Designing an antibody Fv against Roseburia BlaI

A binder to this site on the regulatory protein BlaI from Roseburia must handle mixed chemistry: a helix rich in lysine and arginine lies beside nonpolar and aromatic side chains, exposed backbone and a glutamate. Burying polar groups costs them their water, so they need suitable partners. Nothing here has been assayed; all structures and effects on binding are a model's predictions.

The target sequence, possibly a single domain, is: MKNIELSACEEMIMTIIWNNEAELDLAAVMTQTNERYHTAWKPQTVSTFLARAKKKGFLASYQKGRYSYYQPLVSKEEYRKMKLLALLTQFYDNDREAMKKDIMA

The starting Fv is: VH: EVQLVESGGGLVQPGGSLRLSCAASGFTFSKSFMHWVRQAPGKGLEWVSAIGPFGDETYYADSVKGRFTISRDNSKNTLYLQMNSLRAEDTAVYYCARQLSYSSETGVLDTVWGQGTLVTVSS VL: DIQMTQSPSSLSASVGDRVTITCQASQDIIDELNWYQQKPGKAPKLLIYDATSLQTGVPSRFSGSGSGTDFTFTISSLQPEDIATYYCQQDLKYPYTFGQGTKVEIK

Structure prediction before any mutation:
């Protein structure tokens, strides 16, 4: 079975980007990630996770003035569906009714 | 089906110029990082250049920096390589490739390569 | 730049033999290493990504291992269709770099 495409840390920063209507630069991503998840990540740590998400095709950056801004290439909805299907395959042996029962409980 | 087709190769004299094209189909070109990779006859693979989905993020191998320009036209699903000041050592088959990345078309990490176009730089 | 040194440059083996190719990076690349197969006149084909992950549709006789600077590619039982040149490639940092290639032939 293939590994999940984003790491937990990469998912945290993508969640910040997906939940924000405005374009975010690195500083904004860092500040909001640290606030939401109660972390103390430094700019280099955030930059590393952004670069990994970019390389995996979930994110693109572009330059506006002196700052790099980030835009998702995969929607939150698409990623959510991918995660549900991975769980279904890995832990439920493709039994949709068993998974639905657990969710409804 | 997902496909990349290179064109524009040919014979050119040293100091000359060529423009390579790579036509993409079957995937969302505008969301993909794209690459050029070359292979001299009988030699190994050499990465040449990359471009981000928006066309403003570009990278080059030192051997081509200042002479080659990567670009893209997302309205035409086409990647380009402008090659200027060509040298004999630029002789190679040039491949375009989609970066190994998440593909919404397949739901997995995937890469796509064209079949290449030959550039010969000879006097 | 990160240099990739691949060994051996060529090898000959019999059908059914275990084949091992090594790749060494000049600096730590974690697990950001890919293995490609290339047959004459064809584009490279990805077999292994992130050092150990088998690409969809690739036979299970192909495997990869290693991390950091030292990586190994293995064909557990060589088949006639495996005649090709194999390349390792790092994609941690630009410029991306390839090993020199290993030509695999049948005795």
């Amino acid at each position: 079975m293939k590994n999940i495409e984003l790491s937990a840390c990469e998912e945290m920063i993508m969640t910040i980007i997906w939940n924000n209507e405005a374009e975010l630069d690195l500083a904004a991503v860092m500040t909001q990630t640290n606030e939401r998840y109660h972390t103390a990540w430094k700019p280099q740590t955030v930059s590393t996770f952004l670069a990994r998400a970019k390389k995996k095709g979930f994110l693109a950056s572009y330059q506006k003035g002196r700052y790099s801004y980030y835009q998702p290439l995969v929607s939150k909805e698409e990623y959510r569906k991918m995660k549900l299907l991975a769980l279904l395959t890995q832990f439920y042996d493709n039994d949709r009714e068993a998974m639905k029962k657990d969710i409804m409980a | 089906e997902v496909q990349l087709v290179e064109s524009g190769g040919g014979l050119v004299q040293p100091g000359g110029s060529l423009r390579l094209s790579c036509a993409a189909s079957g995937f969302t070109f505008s969301k993909s990082f794209m690459h050029w990779v070359r292979q001299a006859p009988g030699k190994g693979l050499e990465w040449v250049s990359a471009i981000g989905p928006f066309g403003d993020e570009t990278y080059y191998a030192d051997s081509v920096k200042g002479r080659f320009t990567i670009s893209r036209d997302n309205s035409k699903n086409t990647l380009y390589l402008q090659m200027n000041s060509l040298r004999a050592e630029d002789t190679a088959v040039y491949y375009c490739a989609r970066q190994l990345s998440y593909s919404s078309e397949t739901g997995v990490l995937d890469t796509v390569w064209g079949q290449g176009t030959l550039v010969t730089v000879s006097s | 730049d990160i240099q990739m040194t691949q060994s051996p440059s060529s090898l000959s083996a019999s059908v059914g033999d275990r084949v091992t190719i090594t790749c060494q990076a000049s600096q730590d690349i974690i697990d950001e290493l890919n293995w490609y197969q290339q047959k004459p006149g064809k584009a490279p084909k990805l077999l292994i990504y992130d050092a150990t992950s088998l690409q969809t549709g690739v036979p299970s006789r192909f495997s990869g291992s290693g991390s950091g600077t030292d990586f190994t590619f293995t064909i557990s039982s060589l088949q006639p269709e495996d005649i090709a040149t194999y390349y390792c490639q790092q994609d941690l940092k630009y410029p991306y770099t390839f090993g020199q290639g290993t030509k695999v032939e049948i005795k």

Numbering is sequential along each chain, not by an antibody convention. Binder residues are labelled VH or VL; unlabelled residues belong to BlaI. Each mutant is made from, and compared with, the best design so far.

The first mutant is VH P53K+L100I. VH Pro53 rests against Ala60, and VH Leu100 grazes Lys55. The pair is expected to reduce affinity greatly, and no reliable complex emerges. An added lysine may suit this basic surface poorly, or either edit may reshape its loop.

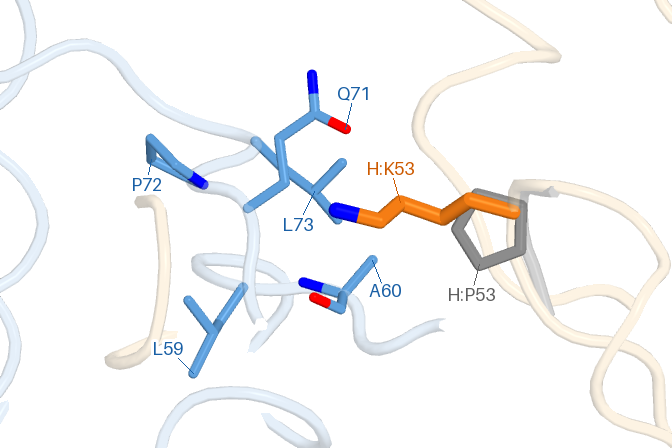
VH P53K is overlaid on the earlier pose near Ala60 and Leu73, with the old side chain gray, the new one orange and target residues blue. Here and below, any dashes link polar atoms that lie close in one sampled model; the discussion ignores those that don't recur across predictions.

In VH K31L+E57N, VH Lys31 lies against Leu73 and hydrogen-bonds to its backbone, while VH Glu57 pairs with Lys54 and hydrogen-bonds to Ser61. The mutant is predicted to bind far more weakly. Its placement is uncertain, but leucine's side chain cannot hydrogen-bond and asparagine has no charge for Lys54, so both losses may matter.

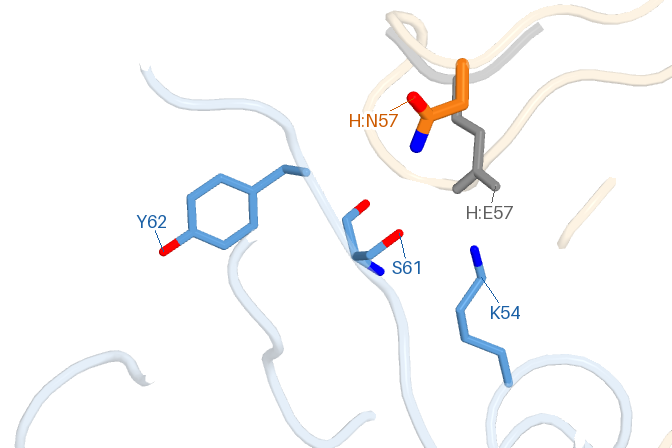
VH E57N is overlaid on the earlier pose beside Lys54, Ser61 and Tyr62.

VH Y102T+V108E alters CDR-H3. VH Tyr102 contacts Phe58, Val74, Glu78 and Met82, hydrogen-bonds to Glu78, and makes a backbone hydrogen bond with Lys56; VH Val108 has no persistent contact. The change is computed to be highly unfavorable, with no dependable binding mode. Threonine probably cannot span the surface that the ring covers, although the new glutamate may contribute.

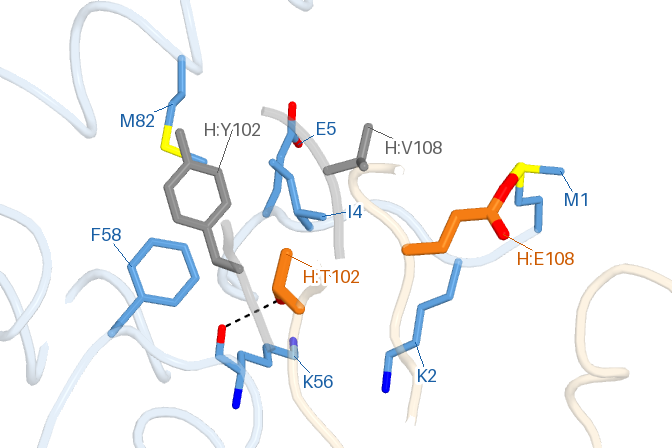
VH Y102T+V108E is shown with Lys56, Phe58 and Met82.

Next comes VH F33Q+Q99F+S104H with VL D91Q. VH Phe33 leans on Lys54, VH Gln99 hydrogen-bonds to the Lys55 backbone, and VH Ser104 brushes Glu78. VL Asp91 holds Lys55 by packing, a salt bridge and a backbone hydrogen bond. These edits are expected to enhance affinity greatly, and the mutant becomes the best design so far.

VH His104 now lies against Val74 and hydrogen-bonds to Glu78 and the Leu73 backbone. VH Gln33 only skims Lys54 and Lys55, and VH Phe99 has no lasting contact. VL Gln91 keeps just the backbone bond, while VL Glu32, originally paired with Lys55, gains a salt bridge to Arg52. The new polar contacts may outweigh those lost, but no single edit can be credited.

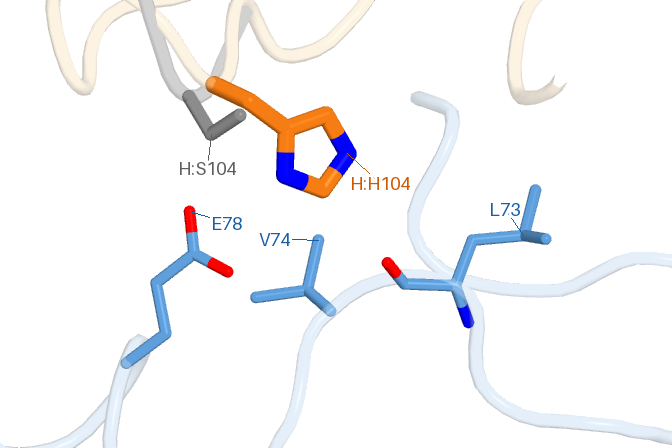
VH S104H is shown with Leu73, Val74 and Glu78.

VH S101G+L109Y is then combined with VL Y49T+T56S. VH Ser101 touches Lys56, and the others meet Asn3: VH Leu109 by packing and a backbone hydrogen bond, VL Tyr49 by packing and a hydrogen bond, and VL Thr56 by a hydrogen bond. Much weaker binding is predicted, without a trustworthy pose. Glycine may loosen CDR-H3 while the other edits disturb the fit around Asn3.

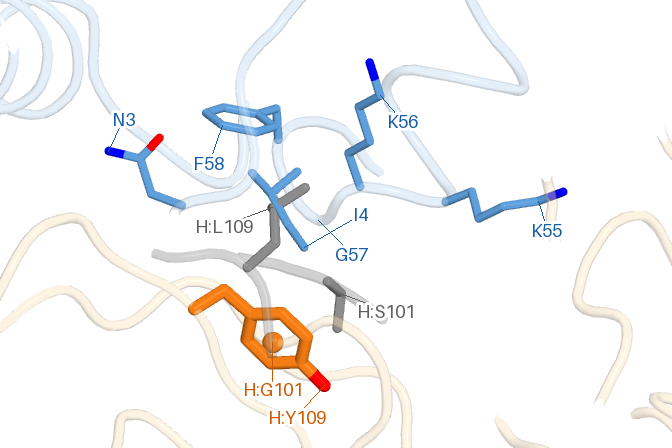
VH L109Y+S101G is shown with Asn3, Ile4 and Lys56.

VH H104Y+G107Y replaces the histidine that meets Leu73, Val74 and Glu78, and a glycine lying just within reach of Ile4 and Met82. The pair is computed to be strongly unfavorable, and the Fv cannot be placed reliably. Two bulky rings may crowd the loop, and glycine may permit a backbone shape that other residues resist.

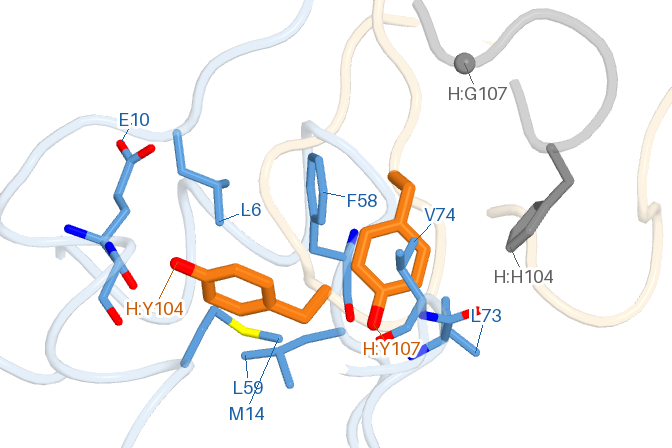
VH H104Y+G107Y is overlaid on the earlier pose near Phe58, Leu73 and Val74.

In VH D56L+Y59M+Y102K+L109G, VH Asp56 by now only brushes Ser61, Tyr62 and Gln63, and VH Tyr59 grazes Lys54. VH Tyr102 occupies the Phe58 patch, and VH Leu109 meets Asn3. The set is expected to reduce affinity sharply and gives no credible complex. Lysine lacks tyrosine's flat face, a plausible cause among several.

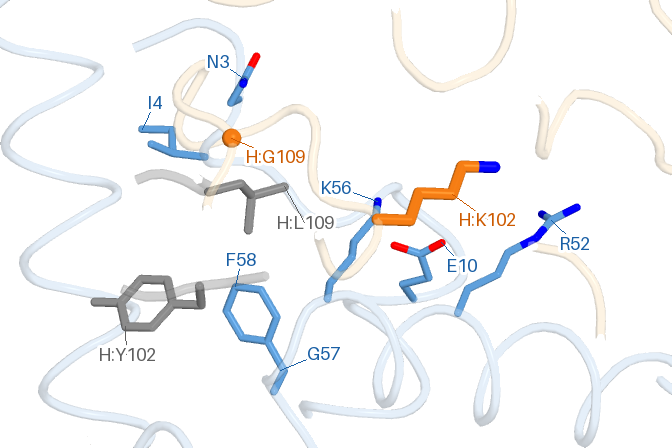
VH Y102K+L109G is overlaid on the earlier pose near Asn3, Lys56 and Phe58.

VH Q33E+S101H+H104K+G107W changes the light contacts of VH Gln33 with Lys54 and Lys55 and of VH Gly107 with Ile4 and Met82, along with VH Ser101 against Lys56 and VH His104 against Val74 and Glu78. This mutant is predicted to bind much more weakly, with its position unresolved. Added bulk in CDR-H3 may overwhelm any benefit from the complementary charges.

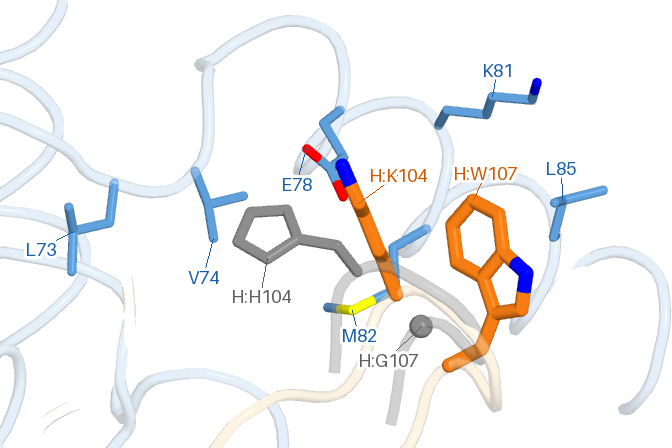
VH G107W+H104K is shown with Val74, Glu78 and Met82.

VH Y59V with VL L54Y concerns the periphery: VH Tyr59 scarcely reaches Lys54, and VL Leu54 has no regular contact. The combination is computed to be very unfavorable. Neither new residue engages BlaI steadily, but VH Tyr102 stops packing against Glu78 and VH His104 loses its bond to Leu73. The effect appears indirect, and the contacts do not explain how it arises.

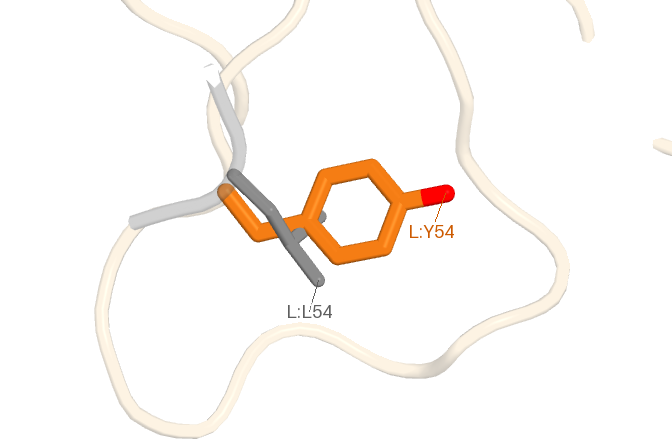
VL L54Y is shown, with no target residue close enough to draw.

VH D56E+L100G lengthens the aspartate near Ser61, Tyr62 and Gln63 and removes the leucine that grazes Lys55. It is expected to reduce affinity substantially, leaving no reliable pose. Such faint contacts hardly explain this; VH Leu100 may instead support its loop's shape.

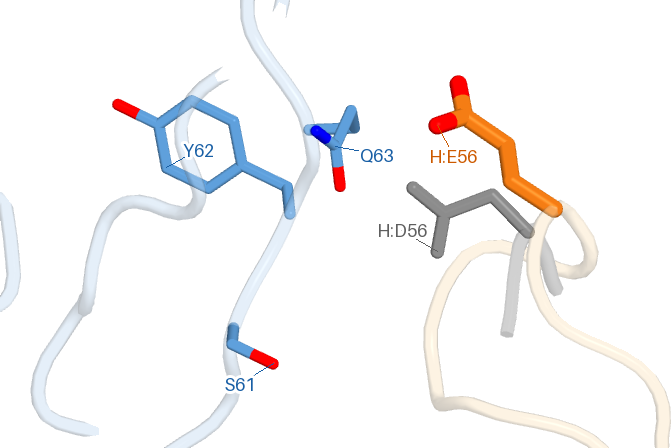
VH D56E is overlaid on the earlier pose beside Ser61, Tyr62 and Gln63.

VH Y102R+L109I exchanges the tyrosine on Phe58, Val74, Glu78 and Met82, and the leucine on Asn3. Far weaker binding is predicted, with no settled arrangement. Arginine could in principle pair with Glu78, but it probably mimics the ring poorly and brings positive charge near Lys56.

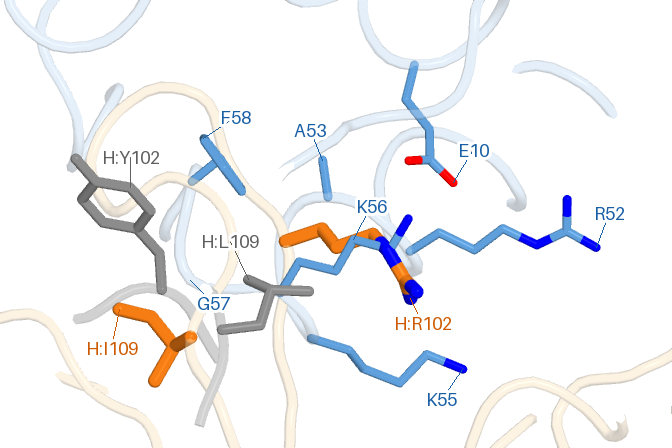
VH Y102R+L109I is overlaid on the earlier pose near Arg52, Lys56 and Phe58.

VH F54P+Y102G replaces two aromatics: VH Phe54, which covers Ala60, Tyr62 and Gln71, and VH Tyr102 on the Phe58 patch. The change is computed to be severely unfavorable, and no convincing complex forms. Much packing surface is presumably lost, and both edits could distort their loops.

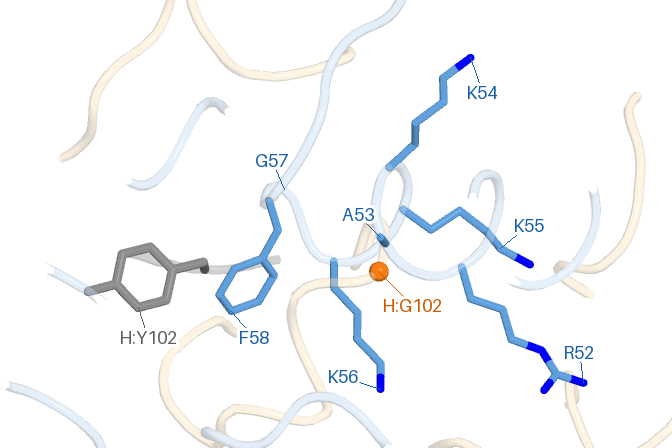
VH Y102G is overlaid on the earlier pose near Lys56, Gly57 and Phe58.

In VL I30D+Y49N, VL Ile30 just reaches Arg52, and the framework residue VL Tyr49 packs against and hydrogen-bonds to Asn3. The mutant is predicted to bind more tightly and becomes the best design so far. VL Asp30 forms a salt bridge with Arg52, whereas VL Asn49 only brushes Asn3, and VH Pro53 no longer rests on Ala60. The new charge pair is the likeliest explanation, though the edits are not separated.

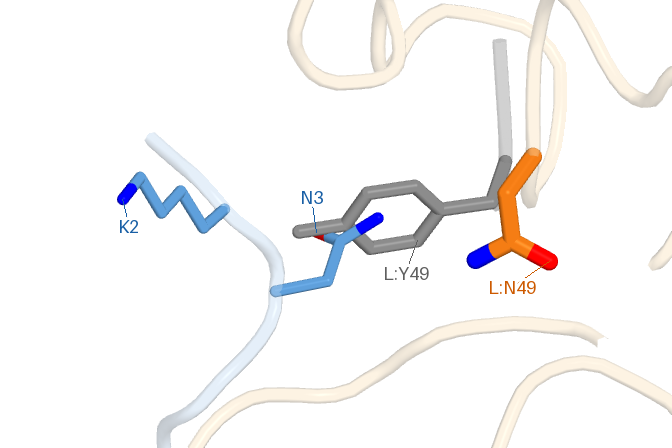
VL Y49N is shown with Lys2 and Asn3.

VH Y102R+G107K is then joined with VL S53N+Q91T. VH Tyr102 meets Lys56, Phe58, Val74 and Glu78, and VL Gln91 holds Lys55. VH Gly107 skims Ile4 and Met82, and VL Ser53 skims Asn3. The set is expected to reduce affinity greatly, and its placement is unreliable. Losing the ring while adding positive charge near a basic helix is a likely cause.

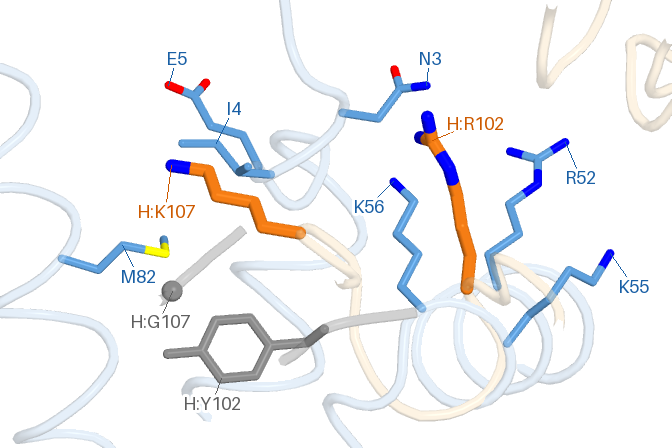
VH Y102R+G107K is overlaid on the earlier pose near Ile4, Lys56 and Met82.

VH H104S with VL Q91D restores two starting residues. At this stage VH His104 touches Val74 and hydrogen-bonds to Glu78, while VL Gln91 packs against Lys55 and holds it through a backbone hydrogen bond. The exchange is computed to be about neutral and is not carried forward. VH Ser104 barely reaches Glu78, but VL Asp91 regains its salt bridge and VH Tyr102 again meets Met82. Gains and losses may cancel, or this pair may have contributed little to the earlier improvement.

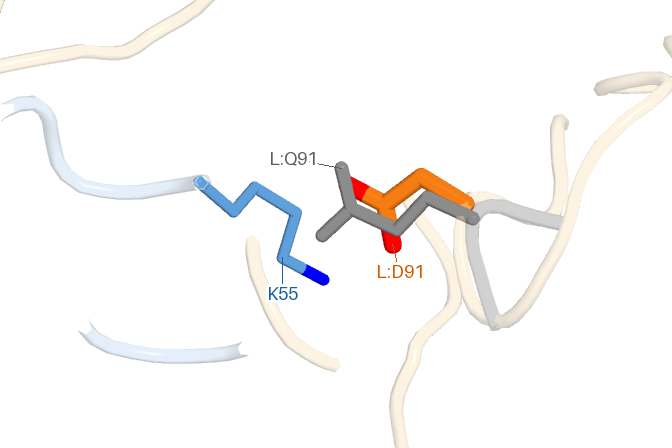
VL Q91D is shown with Lys55.

In VH Q33M+F99Q+H104S with VL D30I, VH Gln33 and VH Phe99 have no steady contacts, VH His104 meets Val74 and Glu78, and VL Asp30 pairs with Arg52. The mutant is predicted to bind far more weakly and has no dependable pose. Since serine at VH 104 was tolerated alongside VL Asp91, suspicion falls on the lost salt bridge or on structural roles for VH 33 and VH 99.

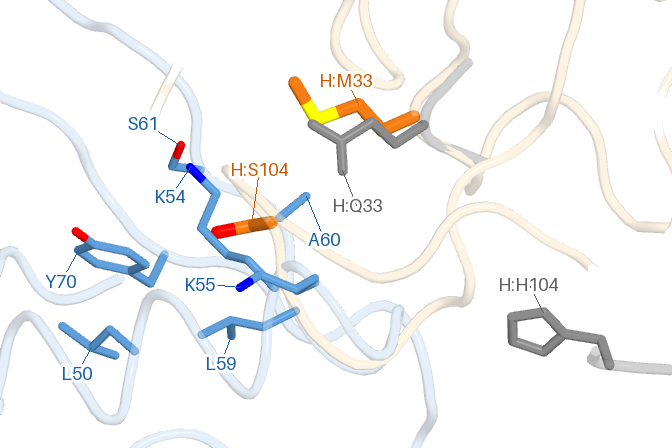
VH H104S+Q33M is overlaid on the earlier pose near Lys54, Lys55 and Ser61.

The best design overall carries VH F33Q+Q99F+S104H and VL I30D+Y49N+D91Q. It is predicted to bind much more tightly than the starting Fv, although its modelled interface is only moderately certain.

Its sequence is: VH: EVQLVESGGGLVQPGGSLRLSCAASGFTFSKSQMHWVRQAPGKGLEWVSAIGPFGDETYYADSVKGRFTISRDNSKNTLYLQMNSLRAEDTAVYYCARFLSYSHETGVLDTVWGQGTLVTVSS VL: DIQMTQSPSSLSASVGDRVTITCQASQDIDDELNWYQQKPGKAPKLLINDATSLQTGVPSRFSGSGSGTDFTFTISSLQPEDIATYYCQQQLKYPYTFGQGTKVEIK

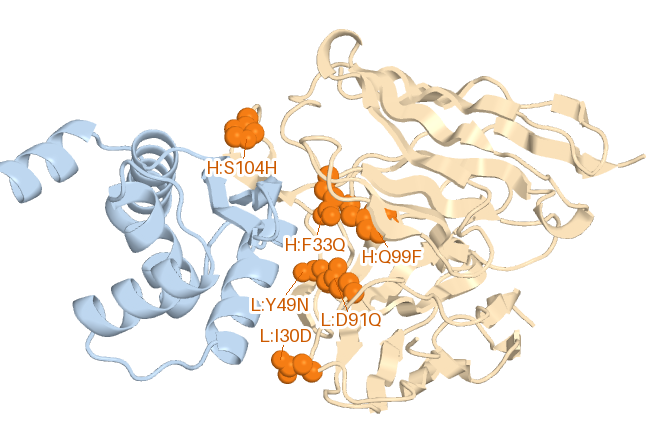
The final complex is shown with BlaI pale blue, the Fv pale orange and side chains that differ from the start as orange spheres.

The predictions favor acidic side chains facing BlaI's basic helix: VL Asp30 at Arg52, VL Glu32 at Arg52 and Lys55, and VH Glu57 at Lys54. They also favor VH Tyr102, whose ring covers Phe58 and Val74 and whose hydroxyl can bond to Glu78. VH Phe54 supplies aromatic packing on Ala60, Gln71 and Leu73, VH Lys31 reaches the Leu73 backbone, and VH Leu109 lies against Asn3, Ile4 and Lys56. Polar residues suit VH 104 and VL 91, where histidine with glutamine and serine with aspartate fare about equally.

The predictions argue against replacing VH Tyr102, enlarging VH Gly107, introducing glycine into CDR-H3 or adding positive charge near the basic helix. Each of these comes only in combination with other edits, so the individual attributions remain inferences.